The surface covered by this nanobody lay across several strands of a virion structural protein from an unclassified Caudoviricetes phage, together with the neighboring loops and helices. It mixed nonpolar side chains and exposed backbone with scattered charges. All structures and outcomes here came from computation, and none from an assay.

Target sequence: MLSFDNGVGTEFIALNRLPEYMRTDYESSKFSNAVRDGTIACEYGHPKLTGNAETDYKRATSINCNNGAALVIGIDPVHEKAKLIGFNVYIRPFGPFHDRIHAMIKKGIPMRLGVRGLKNADGILKEIITFDILSD

Starting nanobody: QVQLQESGGGLVQAGGSLRLSCAASGSDFRLLPMGWYRQAPGKQREFVAISWGKQTFYAGSVKGRFTISRDNAKNTVYLQMNSLEPEDTAVYYCNVITRKSSYWGQGTQVTVSA

A model of the two together, with the target as the first chain:
Amino acid sequence: MLSFDNGVGTEFIALNRLPEYMRTDYESSKFSNAVRDGTIACEYGHPKLTGNAETDYKRATSINCNNGAALVIGIDPVHEKAKLIGFNVYIRPFGPFHDRIHAMIKKGIPMRLGVRGLKNADGILKEIITFDILSD
Amino acid sequence: QVQLQESGGGLVQAGGSLRLSCAASGSDFRLLPMGWYRQAPGKQREFVAISWGKQTFYAGSVKGRFTISRDNAKNTVYLQMNSLEPEDTAVYYCNVITRKSSYWGQGTQVTVSA
């Protein structure tokens, strides 16, 4: 669940929700560089898929700014007894859902991050695209 | 550190146009999300438009009438507001998000008379 403090949302994401390269190569990864460059945005909700593989691939690998809800502003490793167990993900609301996110915080409505990524044929997550803000 | 200076607000009759500017300093603004929000008296602040990379998007209430653009050489984002309506009356705020902070301008008043 996202915890908000001073305009920043934080959620812990366990390693088993992330691609293998996050275990060893996070600092040099393309995703880490994109977060540092400020180019990873959260959407409000996961993309709705059509069932057409080419269309869905293009949608899943892009950010629809009309659905923009937050910027991923940081990802920090978390260790337990010197072992990497996951990452704290930090977000800052912005975009068309900025005020909705703040209203939900004020009302105590729970939100969480969903990992958006690319899976191989066996369902194994191989690449991370972004995190999306999910409300149940 | 990012500093924001807004300008271009004022009084205009319904159907008129205004162009808001927001000059940013202290960072390479090409990669930064920059946008406009507005707050009318007694209402919550609402999203207007954002420019981010090569993408732009708008609130439904302003789509087709407002255009956001940016000039990376001047570190400036613009909001061209056409076909203004009294409902567009608000203080307009520029917003830039960086890794370390969310930056807001002081606001510029736009008043649209009937």

Residues were numbered sequentially along each chain, not by an antibody scheme. Each design was made from, and compared with, the best so far, called the reference.

The first design, Ile97Arg in CDR3, weakened predicted binding. Isoleucine had rested against the target's Arg92 and Phe94, whereas arginine yielded no reliable model of the complex. A positive charge probably suited neither the nonpolar ring nor the like charge beside it.

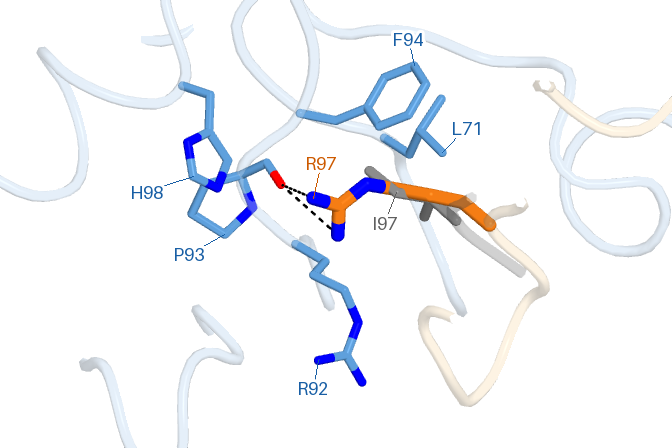
Ile97Arg near target Arg92 and Phe94, with the old side chain gray, the new one orange and target residues blue. In every panel, a dashed line is a polar contact in that particular model; only those that persist from model to model count as bonds in the text.

Ser101Ala, also in CDR3, left predicted affinity essentially unchanged. Both side chains only grazed target Arg92, so the hydroxyl appeared dispensable. The reference was kept.

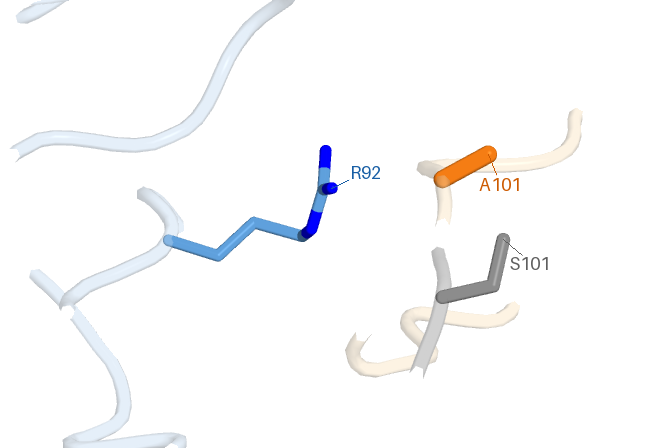
Ser101Ala beside target Arg92.

Next door, Lys100Ala was likewise computed to be neutral and was not retained. This position hydrogen-bonded to target Arg92 through its own backbone, which alanine could do equally well.

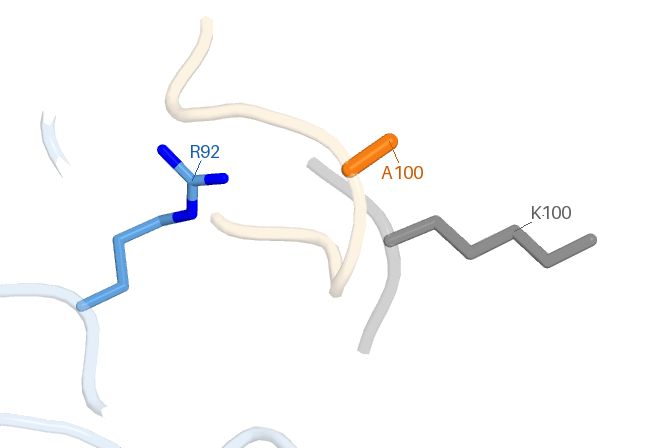
Lys100Ala beside target Arg92.

With Arg99Ser in CDR3, predicted affinity fell. The arginine had lain against target Ile73 and hydrogen-bonded to its backbone. Serine was presumably too short for either role, and the complex could not be modelled with confidence.

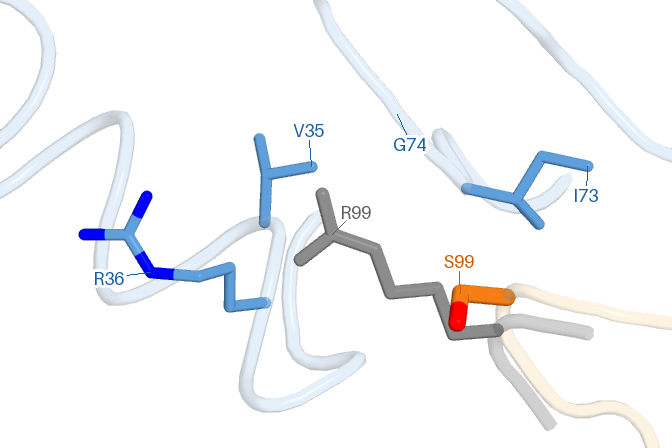
Arg99Ser near target Ile73 and Gly74.

Ile97Met was computed to be unfavorable. Although methionine preserved the nonpolar character facing target Arg92 and Phe94, its placement was uncertain. Taken with the arginine result, this suggested that isoleucine's compact, branched shape mattered as well as its hydrophobicity.

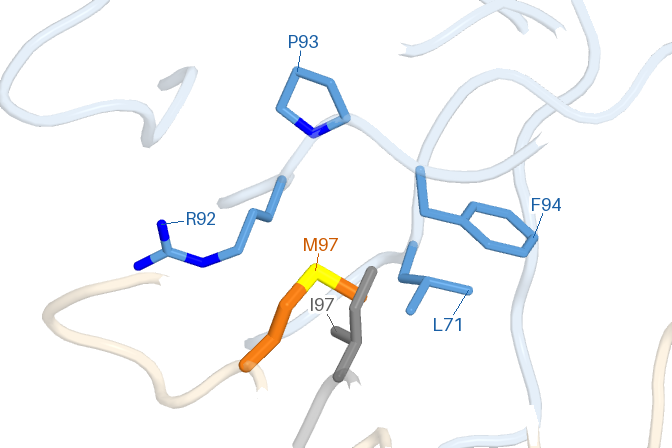
Ile97Met near target Arg92 and Phe94.

Leu31Ile in CDR1 made no appreciable difference to predicted binding. Neither isomer touched the target consistently, although the binder's Arg99 no longer packed against target Ile73. The starting design remained the reference.

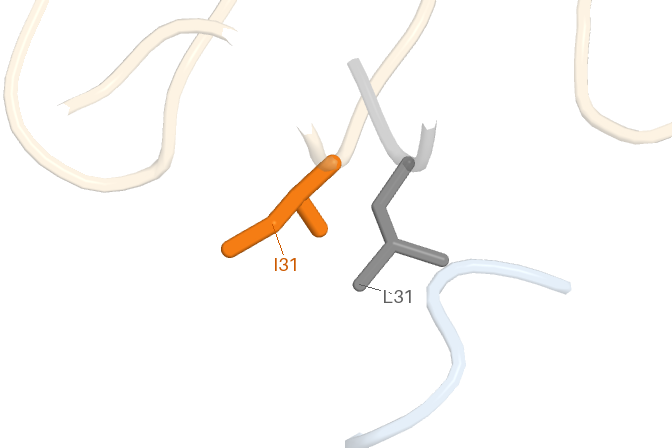
Leu31Ile, with the old binder laid onto the new pose and no target residue close enough to draw.

Trp52Asn in CDR2 made predicted binding much stronger. Tryptophan had hydrogen-bonded to the backbone of target Gly38 and covered Thr39 and Ala41, while asparagine merely brushed Asp37, Gly38 and Thr39. The new contacts arose nearby: the binder's Lys54 met target Thr39, and its Gln55 and Phe57 met target Ile63. The bulky ring had perhaps kept the rest of the loop from settling. This design became the reference.

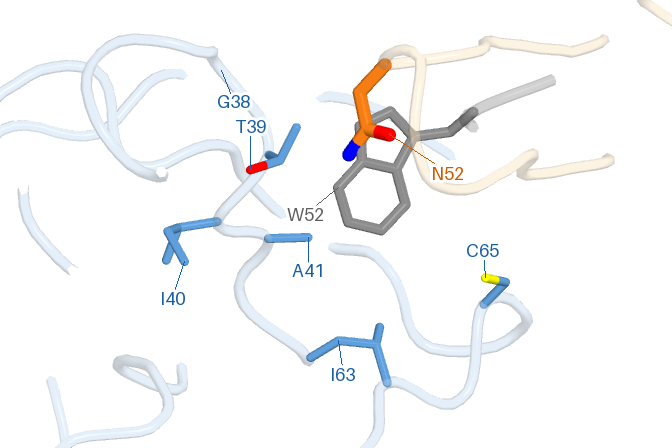
Trp52Asn near target Gly38, Thr39, Ala41 and Ile63.

When Lys100Ile and Ser101Val were combined in CDR3, predicted affinity fell sharply. The backbone hydrogen bond and light contact with target Arg92 gave way to an uncertain pose. Alanine had been tolerated at each position, so adjacent β-branched residues may have strained the loop, but neither mutation was tested alone.

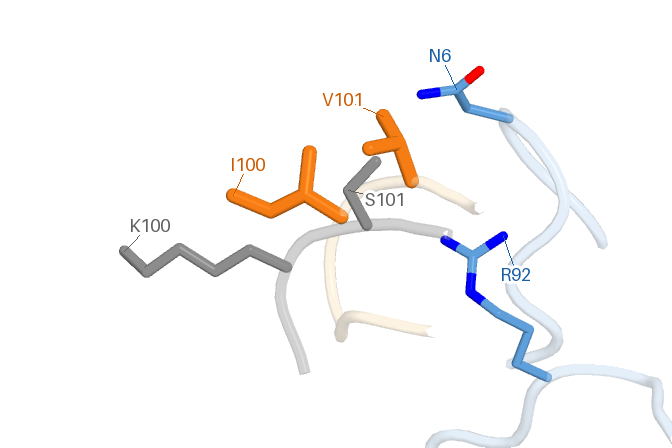
Lys100Ile and Ser101Val near target Asn6 and Arg92.

Pro33Phe in CDR1 with Ile50Tyr in CDR2 was computed to be strongly unfavorable. Phe33 kept proline's contact with target Leu71 and added Gly38, while Tyr50 stayed on target Phe94. The binder's Asn52 even gained a hydrogen bond to target Gly38, and its Lys54 a salt bridge to Asp37. However, binder Gln55, Phe57 and Ile97 lost their packing on target Ile63, Gly68 and Phe94, respectively. Together, the larger rings seemed to displace their neighbors.

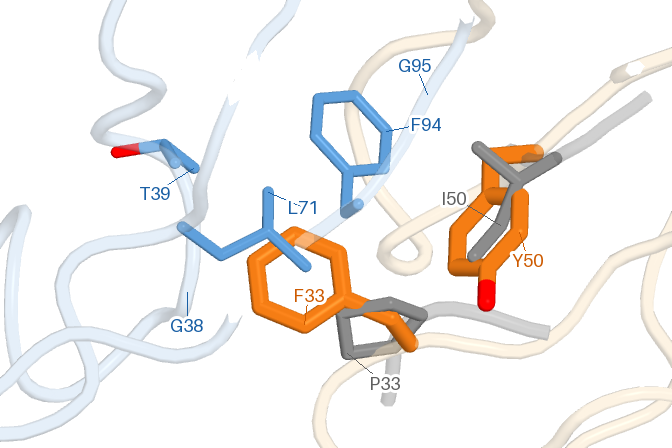
Pro33Phe and Ile50Tyr near target Gly38, Leu71 and Phe94.

Predicted binding was much weaker after Phe57Leu in CDR2 and Ser101Gln in CDR3, and no dependable pose emerged. Phe57 had spread across target Ala41, Ile63, Cys65, Gly68, Phe94 and Pro96, whereas Ser101 had scarcely reached Arg92. Losing the broad aromatic face was the likelier cause, though the pair could not be separated.

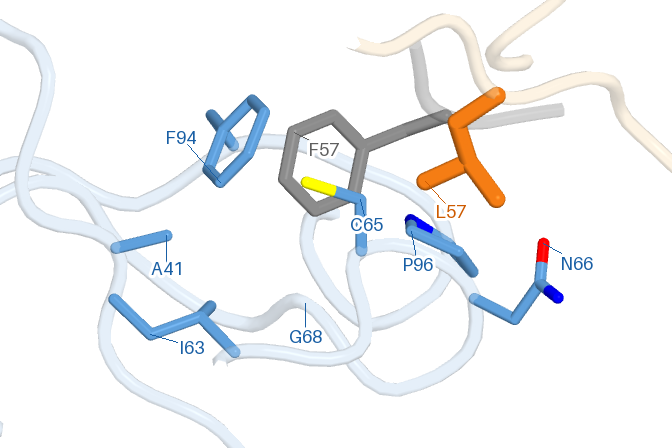
Phe57Leu among target Ala41, Ile63, Cys65, Phe94 and Pro96.

Asn52Phe lowered predicted affinity steeply. In place of asparagine's glancing contacts, the ring packed on target Gly38, Thr39, Ala41, Leu71 and Phe94, but the binder's Lys54 and Gln55 came away from target Thr39 and Ile63. As with tryptophan, bulk here apparently cost more along CDR2 than it gained locally.

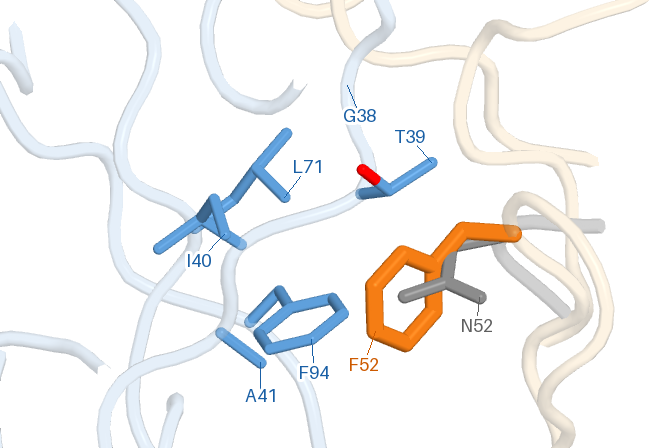
Asn52Phe near target Gly38, Thr39, Leu71 and Phe94.

Gln55Asn in CDR2 was also computed to be highly unfavorable. Glutamine had leaned on target Ile63, and the shorter amide produced no trustworthy pose. Reduced reach was a possible reason, but that contact hardly explained so large an effect.

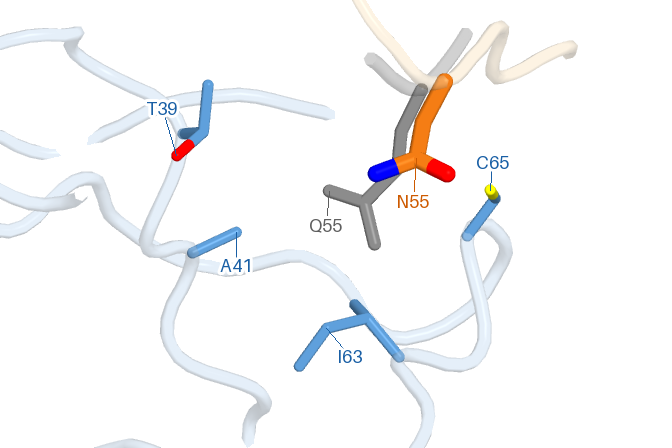
Gln55Asn near target Ile63 and Cys65.

Pairing Leu31Phe in CDR1 with Phe57Asn in CDR2 greatly weakened predicted binding and left the pose unresolved. Leu31 had only skimmed target Asp37, while Phe57 had covered the largely nonpolar patch around Cys65 and Phe94. A small polar amide was probably a poor substitute there, although a contribution from Phe31 could not be excluded.

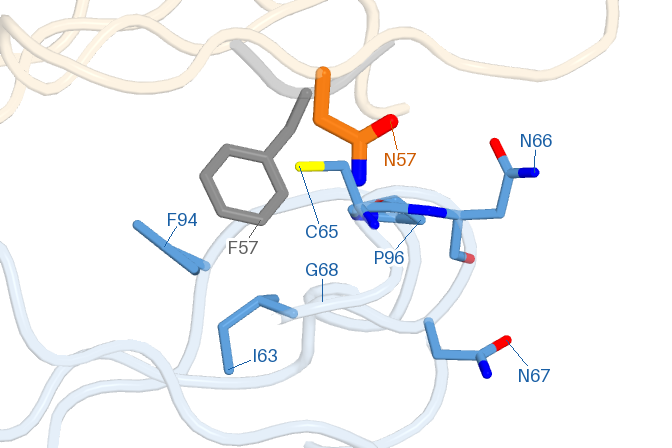
Phe57Asn near target Cys65, Phe94 and Pro96, with the variant laid onto the earlier design's pose.

With Pro33Ala in CDR1 and Gly53Ala in CDR2, predicted affinity rose sharply. Ala33 touched target Leu71 more lightly than proline had, and Ala53 grazed target Asp37 and Thr39, where glycine had made no consistent contact. The binder's Leu32 now packed on target Gly38, Leu71 and Ile73. Meanwhile, binder Gln55 left target Ile63, and Thr98 and Lys100 lost their backbone hydrogen bonds to target Arg92. Removing proline may have freed CDR1, and replacing glycine may have steadied CDR2, but the credit belonged to the pair. Both were carried into the new reference.

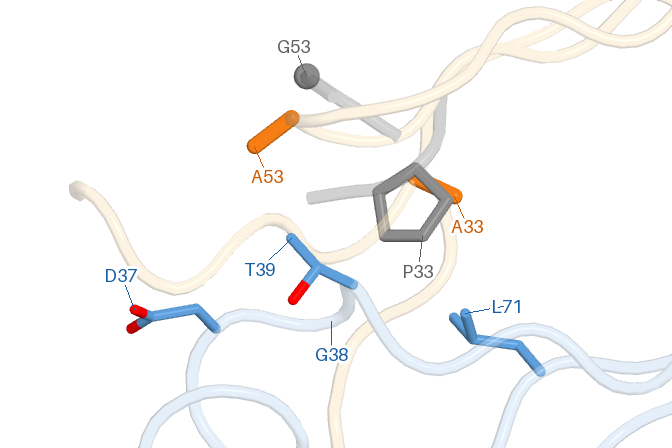
Pro33Ala and Gly53Ala near target Asp37, Gly38, Thr39 and Leu71.

Asn52Thr in CDR2 with Lys100Tyr in CDR3 left predicted binding about level. In the reference, Asn52 had packed on target Gly38 and hydrogen-bonded to its backbone. Threonine packed on target Phe94 instead, and Tyr100, like lysine, only grazed Arg92. Binder Tyr37 and Gln55 gained hydrogen bonds to the target backbone at Gly95 and Ile63, while binder Phe47 and Lys63 lost theirs to target Asp99 and Asn66. The exchanges seemed to balance, and the reference stood.

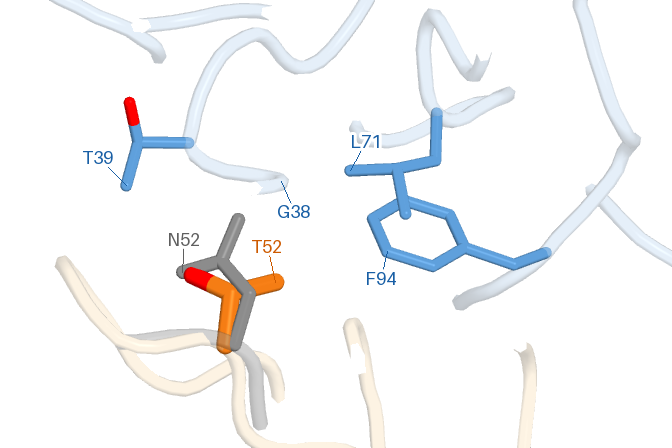
Asn52Thr near target Gly38, Thr39 and Phe94.

Tyr58Glu in CDR2 made predicted binding much weaker. Tyrosine had just touched target Pro96, and glutamate made no lasting contact. Among other gains, the binder's Arg45 formed a salt bridge with target Asp99, but its Phe47 lost the hydrogen bond to that residue, and its Gln55 and Phe57 slipped off target Cys65 and Ala41. The tyrosine may have supported the binding face indirectly, though its own contact did not explain the drop.

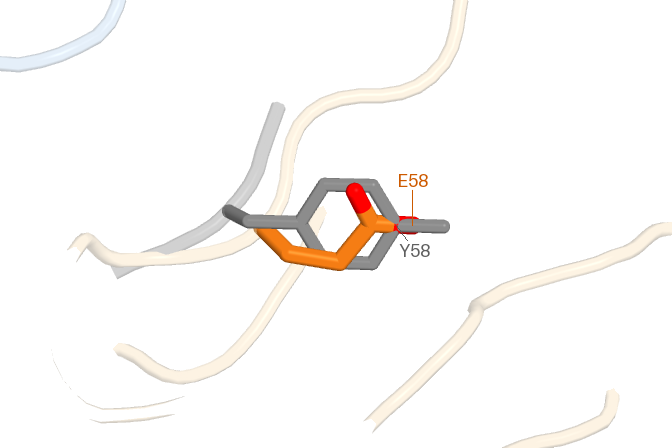
Tyr58Glu, with the old binder laid onto the new pose and no target residue close enough to draw.

The best design overall carried Pro33Ala, Trp52Asn and Gly53Ala. Its interface was modelled with confidence, and its predicted binding was much stronger than at the start.

Final nanobody: QVQLQESGGGLVQAGGSLRLSCAASGSDFRLLAMGWYRQAPGKQREFVAISNAKQTFYAGSVKGRFTISRDNAKNTVYLQMNSLEPEDTAVYYCNVITRKSSYWGQGTQVTVSA

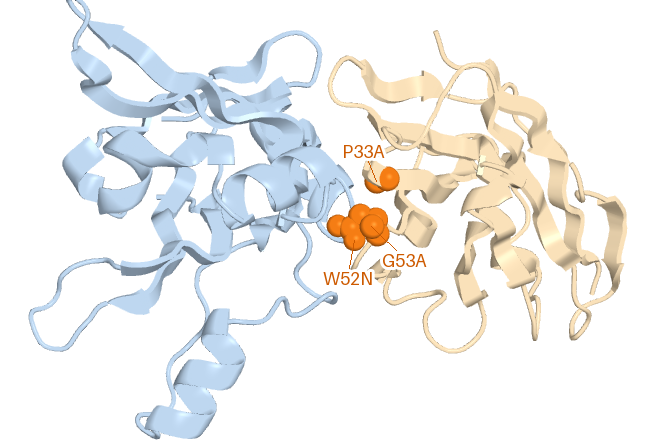
The final complex, with the target pale blue, the binder pale orange and side chains that differ from the start as orange spheres.

The predictions favored a nonpolar core around target Phe94, formed by the binder's branched Ile50 and Ile97 and aromatic Phe57, with Leu32 covering target Leu71 and Ile73. Framework Phe47 and Tyr37 extended this face to target Pro96 and His98. At the edge, the long Arg99 reached the backbone of target Ile73 and formed a salt bridge with Asp76. Near target Gly38 and Thr39, the models preferred small side chains: a polar one at binder position 52, and alanines together at 33 and 53. They also favored keeping Gln55 and Tyr58, while positions 100 and 101 each tolerated alanine.

The changes to avoid, on these predictions, were aromatic bulk at 52 or jointly at 33 and 50, arginine or methionine at 97, shorter side chains at 55 or 99, glutamate at 58, paired β-branched residues at 100 and 101, and probably loss of the ring at 57.